Designing a nanobody against a Megasphaera DUF3343 protein

The surface this nanobody is modelled to cover is a mostly helical patch, with an adjoining loop, on a DUF3343 domain-containing protein from Megasphaera. It mixes acidic and polar side chains with aromatic and aliphatic ones. All structures and binding outcomes here are predicted computationally, not measured.

Target sequence: MERYGLILFPETREAMTAEKEGRAHGFTVRIVPTPGKLVASCGFSLRYELSGEEALYHFLQDLFVRTDGWYHVMRQGLSTEYERWK

Starting nanobody: QVQLQESGGGSVQAGGSLTLSCAASGYFDSNNAMGWFRQAPGKENEGVAAIFGGGDLLTYADSVKGRFTISRDNAKDTVYLRMNSLKPEDTAIYYCASKDARYRFGSSWKYWGQGTQVTVSS

Predicted complex (target, then binder):
Amino acid sequence: MERYGLILFPETREAMTAEKEGRAHGFTVRIVPTPGKLVASCGFSLRYELSGEEALYHFLQDLFVRTDGWYHVMRQGLSTEYERWK
Amino acid sequence: QVQLQESGGGSVQAGGSLTLSCAASGYFDSNNAMGWFRQAPGKENEGVAAIFGGGDLLTYADSVKGRFTISRDNAKDTVYLRMNSLKPEDTAIYYCASKDARYRFGSSWKYWGQGTQVTVSS
């Protein structure tokens, strides 16, 4: 079983900025394709580790990066569930 | 406890300039992050610009990049927002804010000023 966070963005530019700056500041993040199950404005999302979630949230607010939803993802085999956090 | 006092708001024509000031007082560390936020009528509060640490990191909202400049005077515990090429969309109440802890990037903004009105007419 795997649990992780996922951030949706209004534009690809926002996701790229979040990855670049997040990595530069010690966050474990990477861009992934947006899951088809989620209603999204762009096709790219940012995967992050839940252990640093609150710090990452405030970090992106400090950079004024716009986001379009924060999800907790729980994956087990072929089953994936999404729960909106913010 | 930190107290923040904004000044410099007013009315200006599109294309004009204004400079806002925010003076900090109380138990304020000059290395604490300071920032500017704004709220337009009927809209949510949004971040405009922030300055972290000794000035090593500056952040700007995409909508103001290239037009607005944040700076500070550590001797006066004052942060400034120089706003050039102003647009009607910049009309808002502008708030100064500061973090609780010594320039903790990635933490919440705890202290807020009362706000100063900026009005940009077309």
């Amino acid at each position: 079983m795997e649990r992780y966070g996922l951030i949706l963005f209004p534009e690809t530019r926002e996701a790229m900025t979040a990855e670049k700056e997040g990595r530069a500041h010690g966050f474990t993040v990477r861009i992934v394709p947006t899951p088809g199950k989620l209603v999204a404005s762009c096709g790219f999302s940012l995967r992050y580790e839940l252990s640093g979630e609150e710090a990452l949230y405030h970090f992106l607010q400090d950079l004024f990066v716009r986001t379009d939803g924060w999800y907790h993802v729980m994956r087990q085999g072929l089953s994936t569930e999404y729960e909106r956090w913010k | 406890q930190v107290q923040l006092q904004e000044s410099g708001g007013g009315s200006v024509q599109a294309g004009g300039s204004l400079t806002l000031s925010c003076a900090a007082s109380g138990y304020f560390d000059s290395n604490n992050a300071m920032g500017w936020f704004r709220q337009a009528p009927g809209k949510e509060n949004e971040g405009v610009a922030a300055i972290f640490g000794g000035g090593d990191l500056l952040t700007y909202a995409d909508s103001v990049k290239g037009r607005f400049t944040i700076s500070r005077d550590n001797a006066k515990d004052t942060v400034y927002l120089r706003m050039n090429s102003l647009k009607p969309e910049d009309t808002a109440i502008y708030y100064c804010a500061s973090k609780d802890a010594r320039y903790r990037f990635g933490s919440s903004w705890k202290y807020w000023g009362q706000g100063t009105q900026v009005t940009v007419s077309s």

Residues are numbered sequentially along each chain, not by an antibody scheme. All replacements are in the binder, whose variable loops are CDR1, CDR2 and CDR3. Each candidate is built on the best design so far.

1. What do p.Lys99Asn and p.Ser107Tyr do together in CDR3? The candidate ranks lower than the starting design. It gives up a positive charge and adds a bulky ring, but neither design is placed reliably on the target, so contacts cannot explain the result.

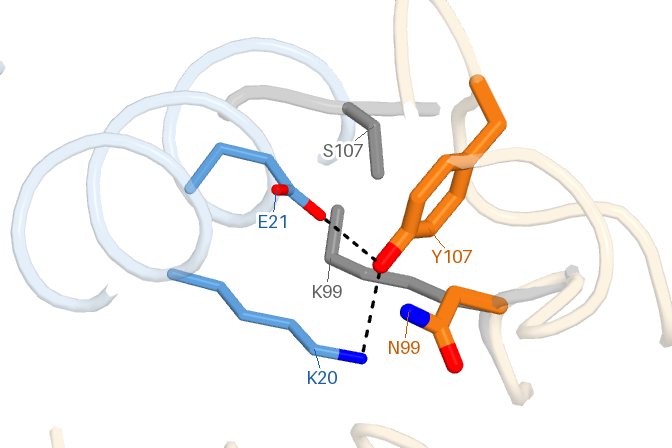
Replacements p.Lys99Asn and p.Ser107Tyr near target Lys20 and Glu21, with the old binder laid onto the new pose, old side chains gray, new ones orange and target residues blue. Throughout, dashed lines are the polar contacts of just the one model drawn; a bond that most other predictions lack is treated as absent in the text.

2. How does p.Thr59Phe in CDR2 fare alongside p.Gly106Leu in CDR3? The calculation disfavors the pair. Two small residues become large and hydrophobic, and the binder's placement stays uncertain.

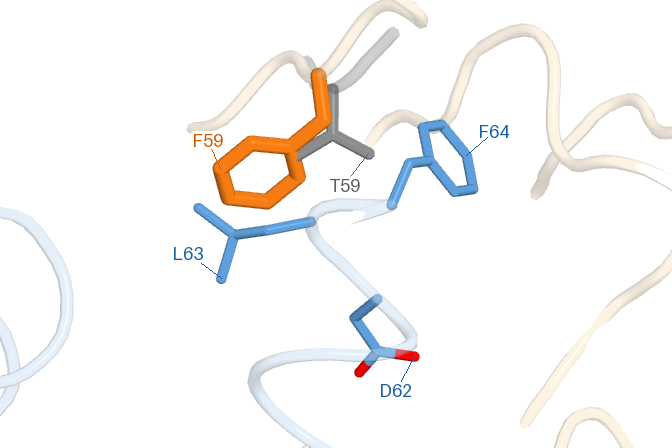
Replacement p.Thr59Phe with target Asp62, Leu63 and Phe64.

3. What follows from p.Phe52Met in CDR2 with p.Phe105Tyr and p.Gly106Ser in CDR3? This candidate is expected to be a weaker binder. A ring gives way to a flexible chain and CDR3 gains hydroxyls, but no dependable pose emerges and no single replacement can be blamed.

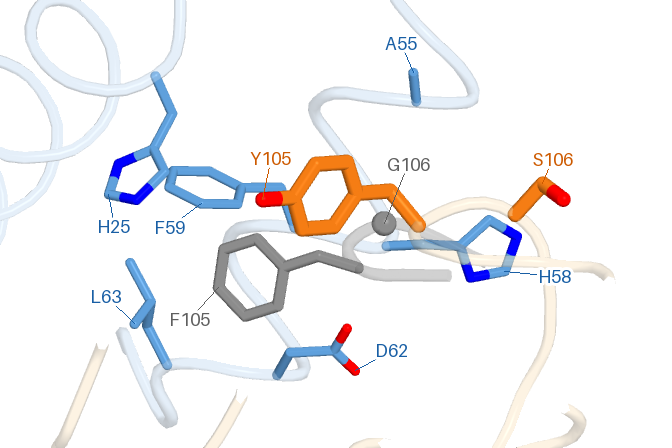
Replacements p.Phe105Tyr and p.Gly106Ser with target His25, His58, Phe59 and Asp62.

4. What about p.Phe52Thr alone? It is inferior by the score. Losing the broad aromatic surface in CDR2 may matter, though there is no trustworthy pose to confirm this.

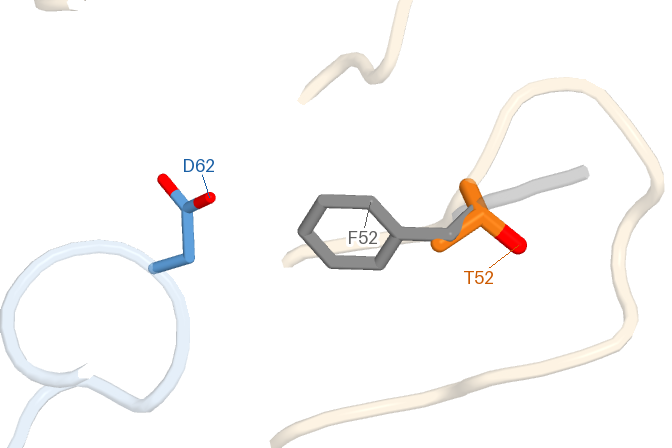
Replacement p.Phe52Thr with target Asp62.

5. How does the calculation treat p.Ser108Tyr in CDR3? It ranks the candidate lower. Tyrosine keeps a hydroxyl but carries it on a large ring, and how the binder sits remains unresolved.

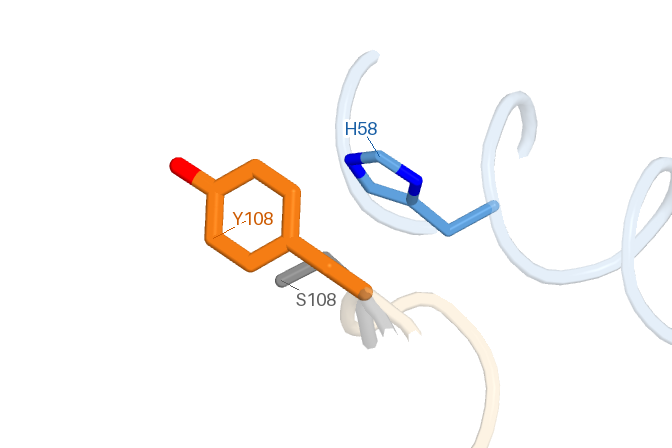
Replacement p.Ser108Tyr with target His58.

6. What happens when CDR3 takes p.Lys99Trp, p.Phe105Val and p.Ser108Gln? The combination is disfavored. The loop loses a charge and gains a ring at one position while losing one at another, with no reliable contacts to interpret.

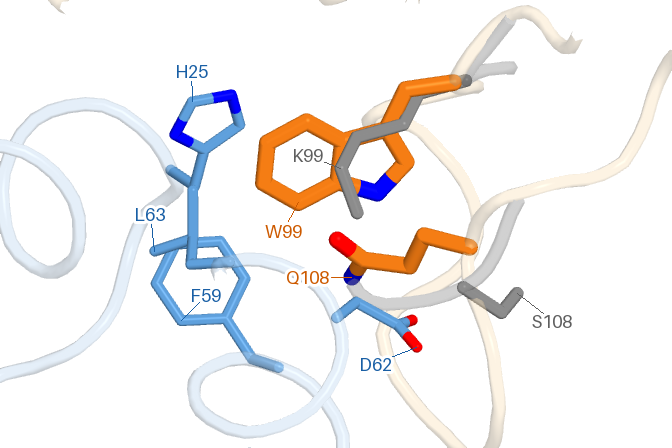
Replacements p.Lys99Trp and p.Ser108Gln with target His25, Phe59, Asp62 and Leu63, the old binder laid onto the new pose.

7. Does p.Phe52Tyr make a difference? It does, and the predicted binding is weaker. Only a hydroxyl is added, so an aromatic ring alone seems insufficient at this CDR2 position. The pose is too uncertain to say why.

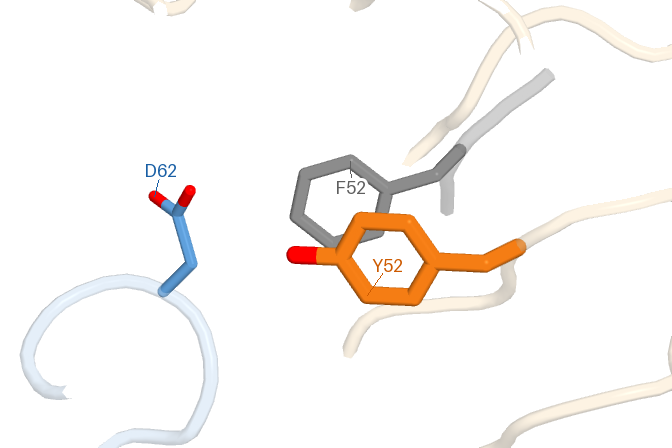
Replacement p.Phe52Tyr with target Asp62.

8. Where does p.Lys99Arg leave the design? It ranks lower, so the starting sequence remains the best design so far. Arginine preserves the charge in CDR3, which suggests that shape also counts, although neither version has a settled pose.

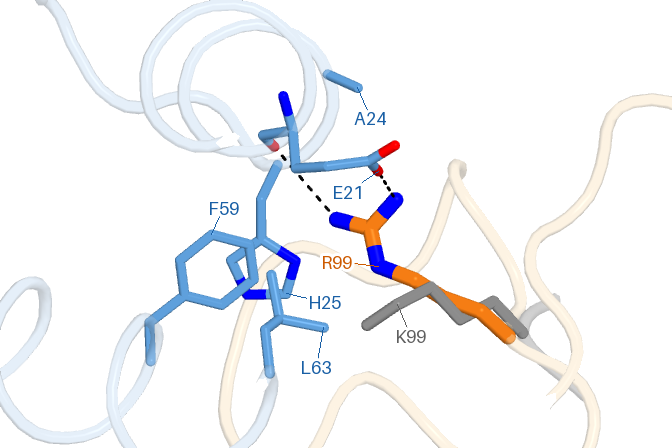
Replacement p.Lys99Arg with target Glu21, His25, Phe59 and Leu63, the old binder laid onto the new pose.

9. What does p.Ala50Tyr do in CDR2? The candidate ranks higher, and the replacement is carried forward. The binder now has a credible pose, in which its Tyr50 rests against target Asp62 and Phe64. The ring plausibly reaches a surface that alanine's methyl group cannot, giving the target's loop phenylalanine an aromatic partner.

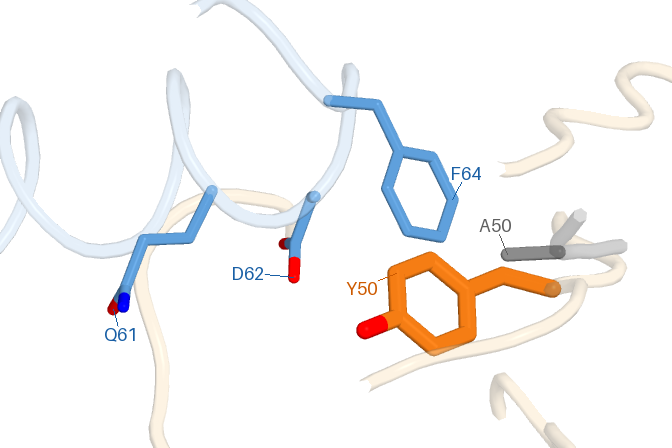
Replacement p.Ala50Tyr with target Gln61, Asp62 and Phe64.

10. How does p.Asn32Leu in CDR1 combine with p.Phe105Trp and p.Ser108Arg in CDR3? The calculation favors the set, and all three are kept. Binder Phe105 lies against target His25, Phe59 and Asp62, whereas the larger Trp105 meets Phe59, Asp62 and Leu63. Binder Ser108 grazes target His58, and Arg108 also brushes Glu54, whose charge complements its own. Position 32 makes no lasting contact in either form. Broader ring packing or charge attraction could contribute, but their effects cannot be separated.

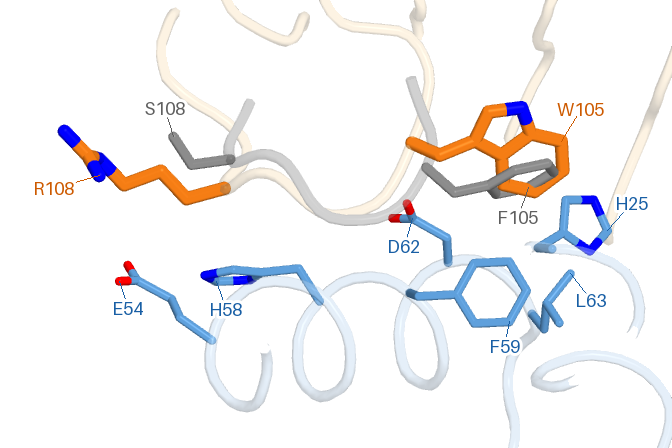
Replacements p.Phe105Trp and p.Ser108Arg with target His25, Glu54, His58, Phe59, Asp62 and Leu63.

11. What comes of p.Ala33Ser in CDR1? It is superior by the score and joins the best design so far. Neither alanine nor the more polar serine touches the target consistently, so the contacts leave this gain unexplained.

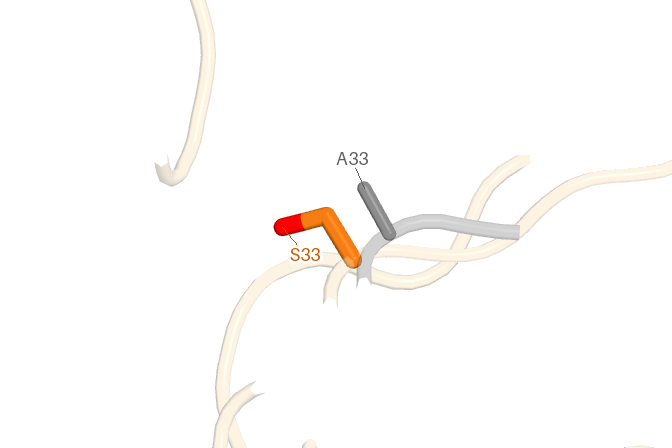
Replacement p.Ala33Ser, with no target residue near enough to draw.

12. How does the design respond to p.Phe52Arg? It is expected to be a far weaker binder. Binder Phe52 sits against target Asp62, and with arginine the complex loses its well-defined pose. A positive charge near an aspartate looks attractive, but threonine and tyrosine also rank lower here, suggesting a need for a flat, wholly nonpolar side chain.

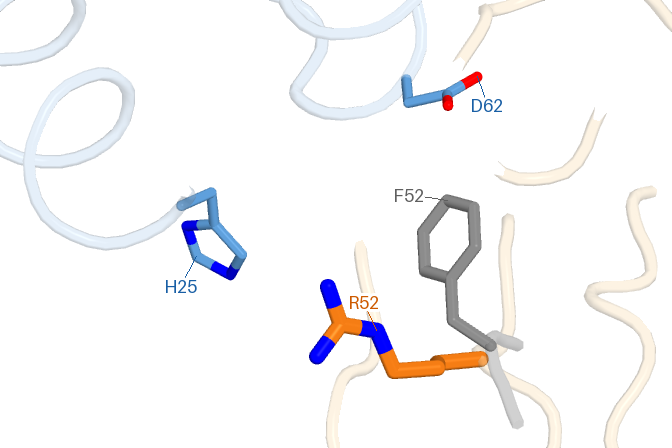
Replacement p.Phe52Arg with target His25 and Asp62, the variant laid onto the earlier design's pose.

13. What is the effect of p.Thr59Val with p.Gly106Tyr? The pair ranks far lower. Binder Val59 retains threonine's packing against target Leu63 and Phe64 but lacks its hydrogen bond to the Asp62 backbone. The bond from binder Gly106's backbone to Asp62 also disappears. Instead, Tyr106 hydrogen-bonds to the backbone of target His25 and lies against Phe27, Ala55 and Phe59, while binder Trp109 comes to rest on Asp62. These new contacts apparently fail to make up for the lost bonds or for glycine's backbone freedom.

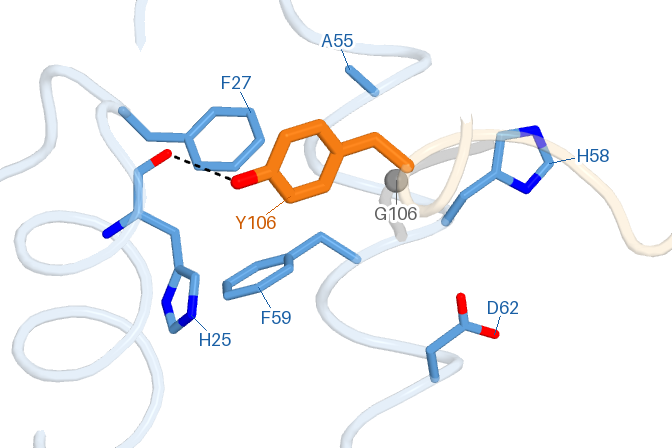
Replacement p.Gly106Tyr with target His25, Phe27, Ala55, Phe59 and Asp62.

14. How do p.Phe28Thr in CDR1 and p.Ala101Pro in CDR3 fare? The candidate is expected to be a stronger binder, and both replacements stay. Neither position holds a persistent target contact before or after. Proline might stiffen CDR3 and threonine makes CDR1 less hydrophobic, but the contacts offer no explanation.

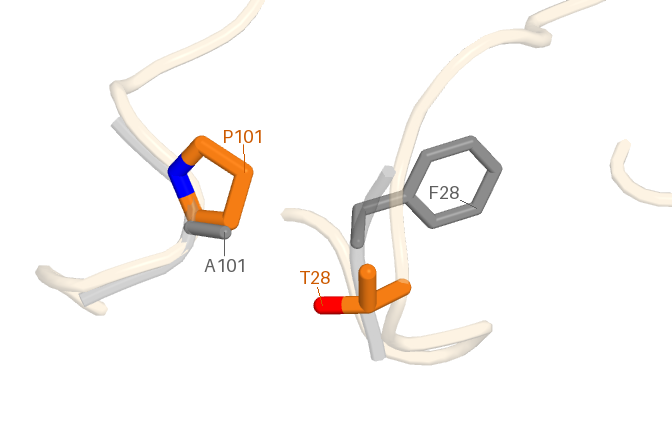
Replacements p.Phe28Thr and p.Ala101Pro, with no target residue near enough to draw.

15. What if p.Phe52Arg comes with p.Trp105Pro? The calculation strongly disfavors it. In the best design so far, binder Phe52 meets target Asp62 and binder Trp105 lies against target His25 and Phe59. With both aromatic side chains gone, no reliable pose remains. Arginine alone is already very costly, so proline's share is unknown.

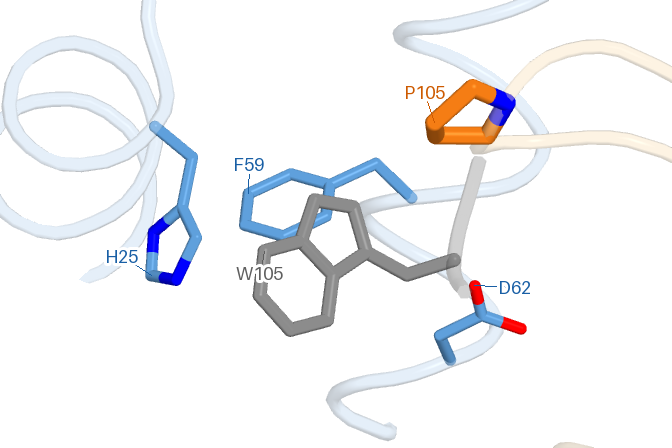
Replacement p.Trp105Pro with target His25, Phe59 and Asp62, the variant laid onto the earlier design's pose.

16. Where do p.Thr59Ile and p.Ser107Ala place the design? It ranks about level, and neither is adopted. Binder Ile59 still rests on target Leu63 and Phe64, and Ala107, like serine, only skims target His58 and Asp62. The hydrogen bonds from binder Thr59 and Gly106 to Asp62 are lost, but binder Trp109 now both packs against that residue and hydrogen-bonds to it, which may compensate.

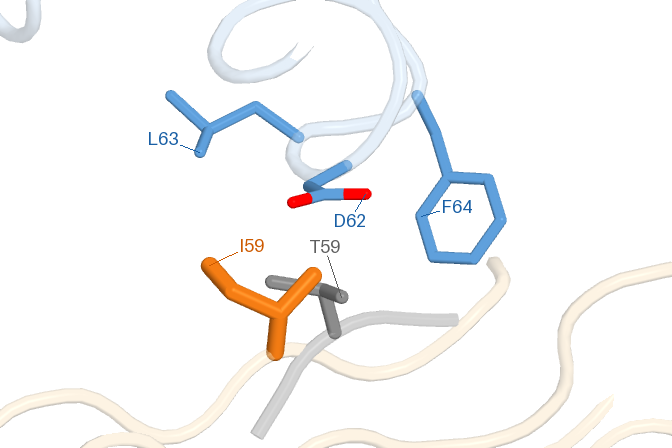
Replacement p.Thr59Ile with target Asp62, Leu63 and Phe64.

The best design overall is candidate 14, which carries p.Phe28Thr, p.Asn32Leu, p.Ala33Ser, p.Ala50Tyr, p.Ala101Pro, p.Phe105Trp and p.Ser108Arg. It ranks far higher than the start, and its interface is predicted with confidence.

Final sequence: QVQLQESGGGSVQAGGSLTLSCAASGYTDSNLSMGWFRQAPGKENEGVAYIFGGGDLLTYADSVKGRFTISRDNAKDTVYLRMNSLKPEDTAIYYCASKDPRYRWGSRWKYWGQGTQVTVSS

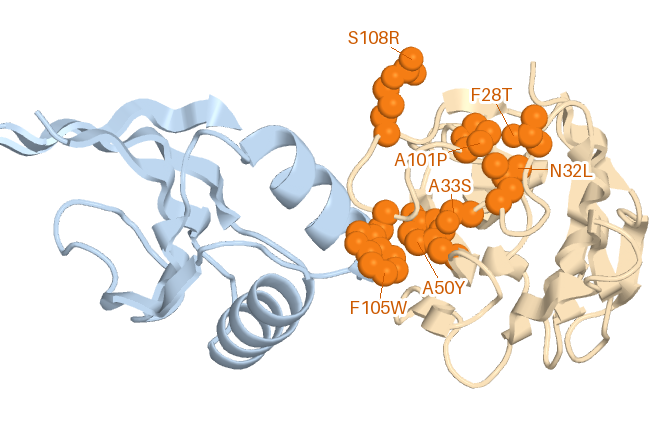
The whole final complex, with the target pale blue, the binder pale orange and side chains that differ from the start as orange spheres.

The predictions favor a binder that surrounds target Asp62 and covers the hydrophobic residues beside it. In CDR2, that means tyrosine at 50 against target Asp62 and Phe64, and phenylalanine at 52 against Asp62. Threonine at 59 both bonds to the Asp62 backbone and packs against target Leu63 and Phe64, while the binder's small framework residue Ala61 also meets Phe64. In CDR3, the favored design has lysine at 99 for a salt bridge with Asp62, glycine at 106 for a backbone hydrogen bond to it, and tryptophan at 105 over target His25 and Phe59.

The calculations argue against replacing binder Phe52, especially with arginine, and against exchanging Lys99 or putting tyrosine at 108. Every candidate that enlarges Gly106 also ranks lower, though none tests it alone. Giving up hydrogen bonds to target Asp62 appears tolerable when another takes their place, and extra packing by itself does not seem to be a substitute.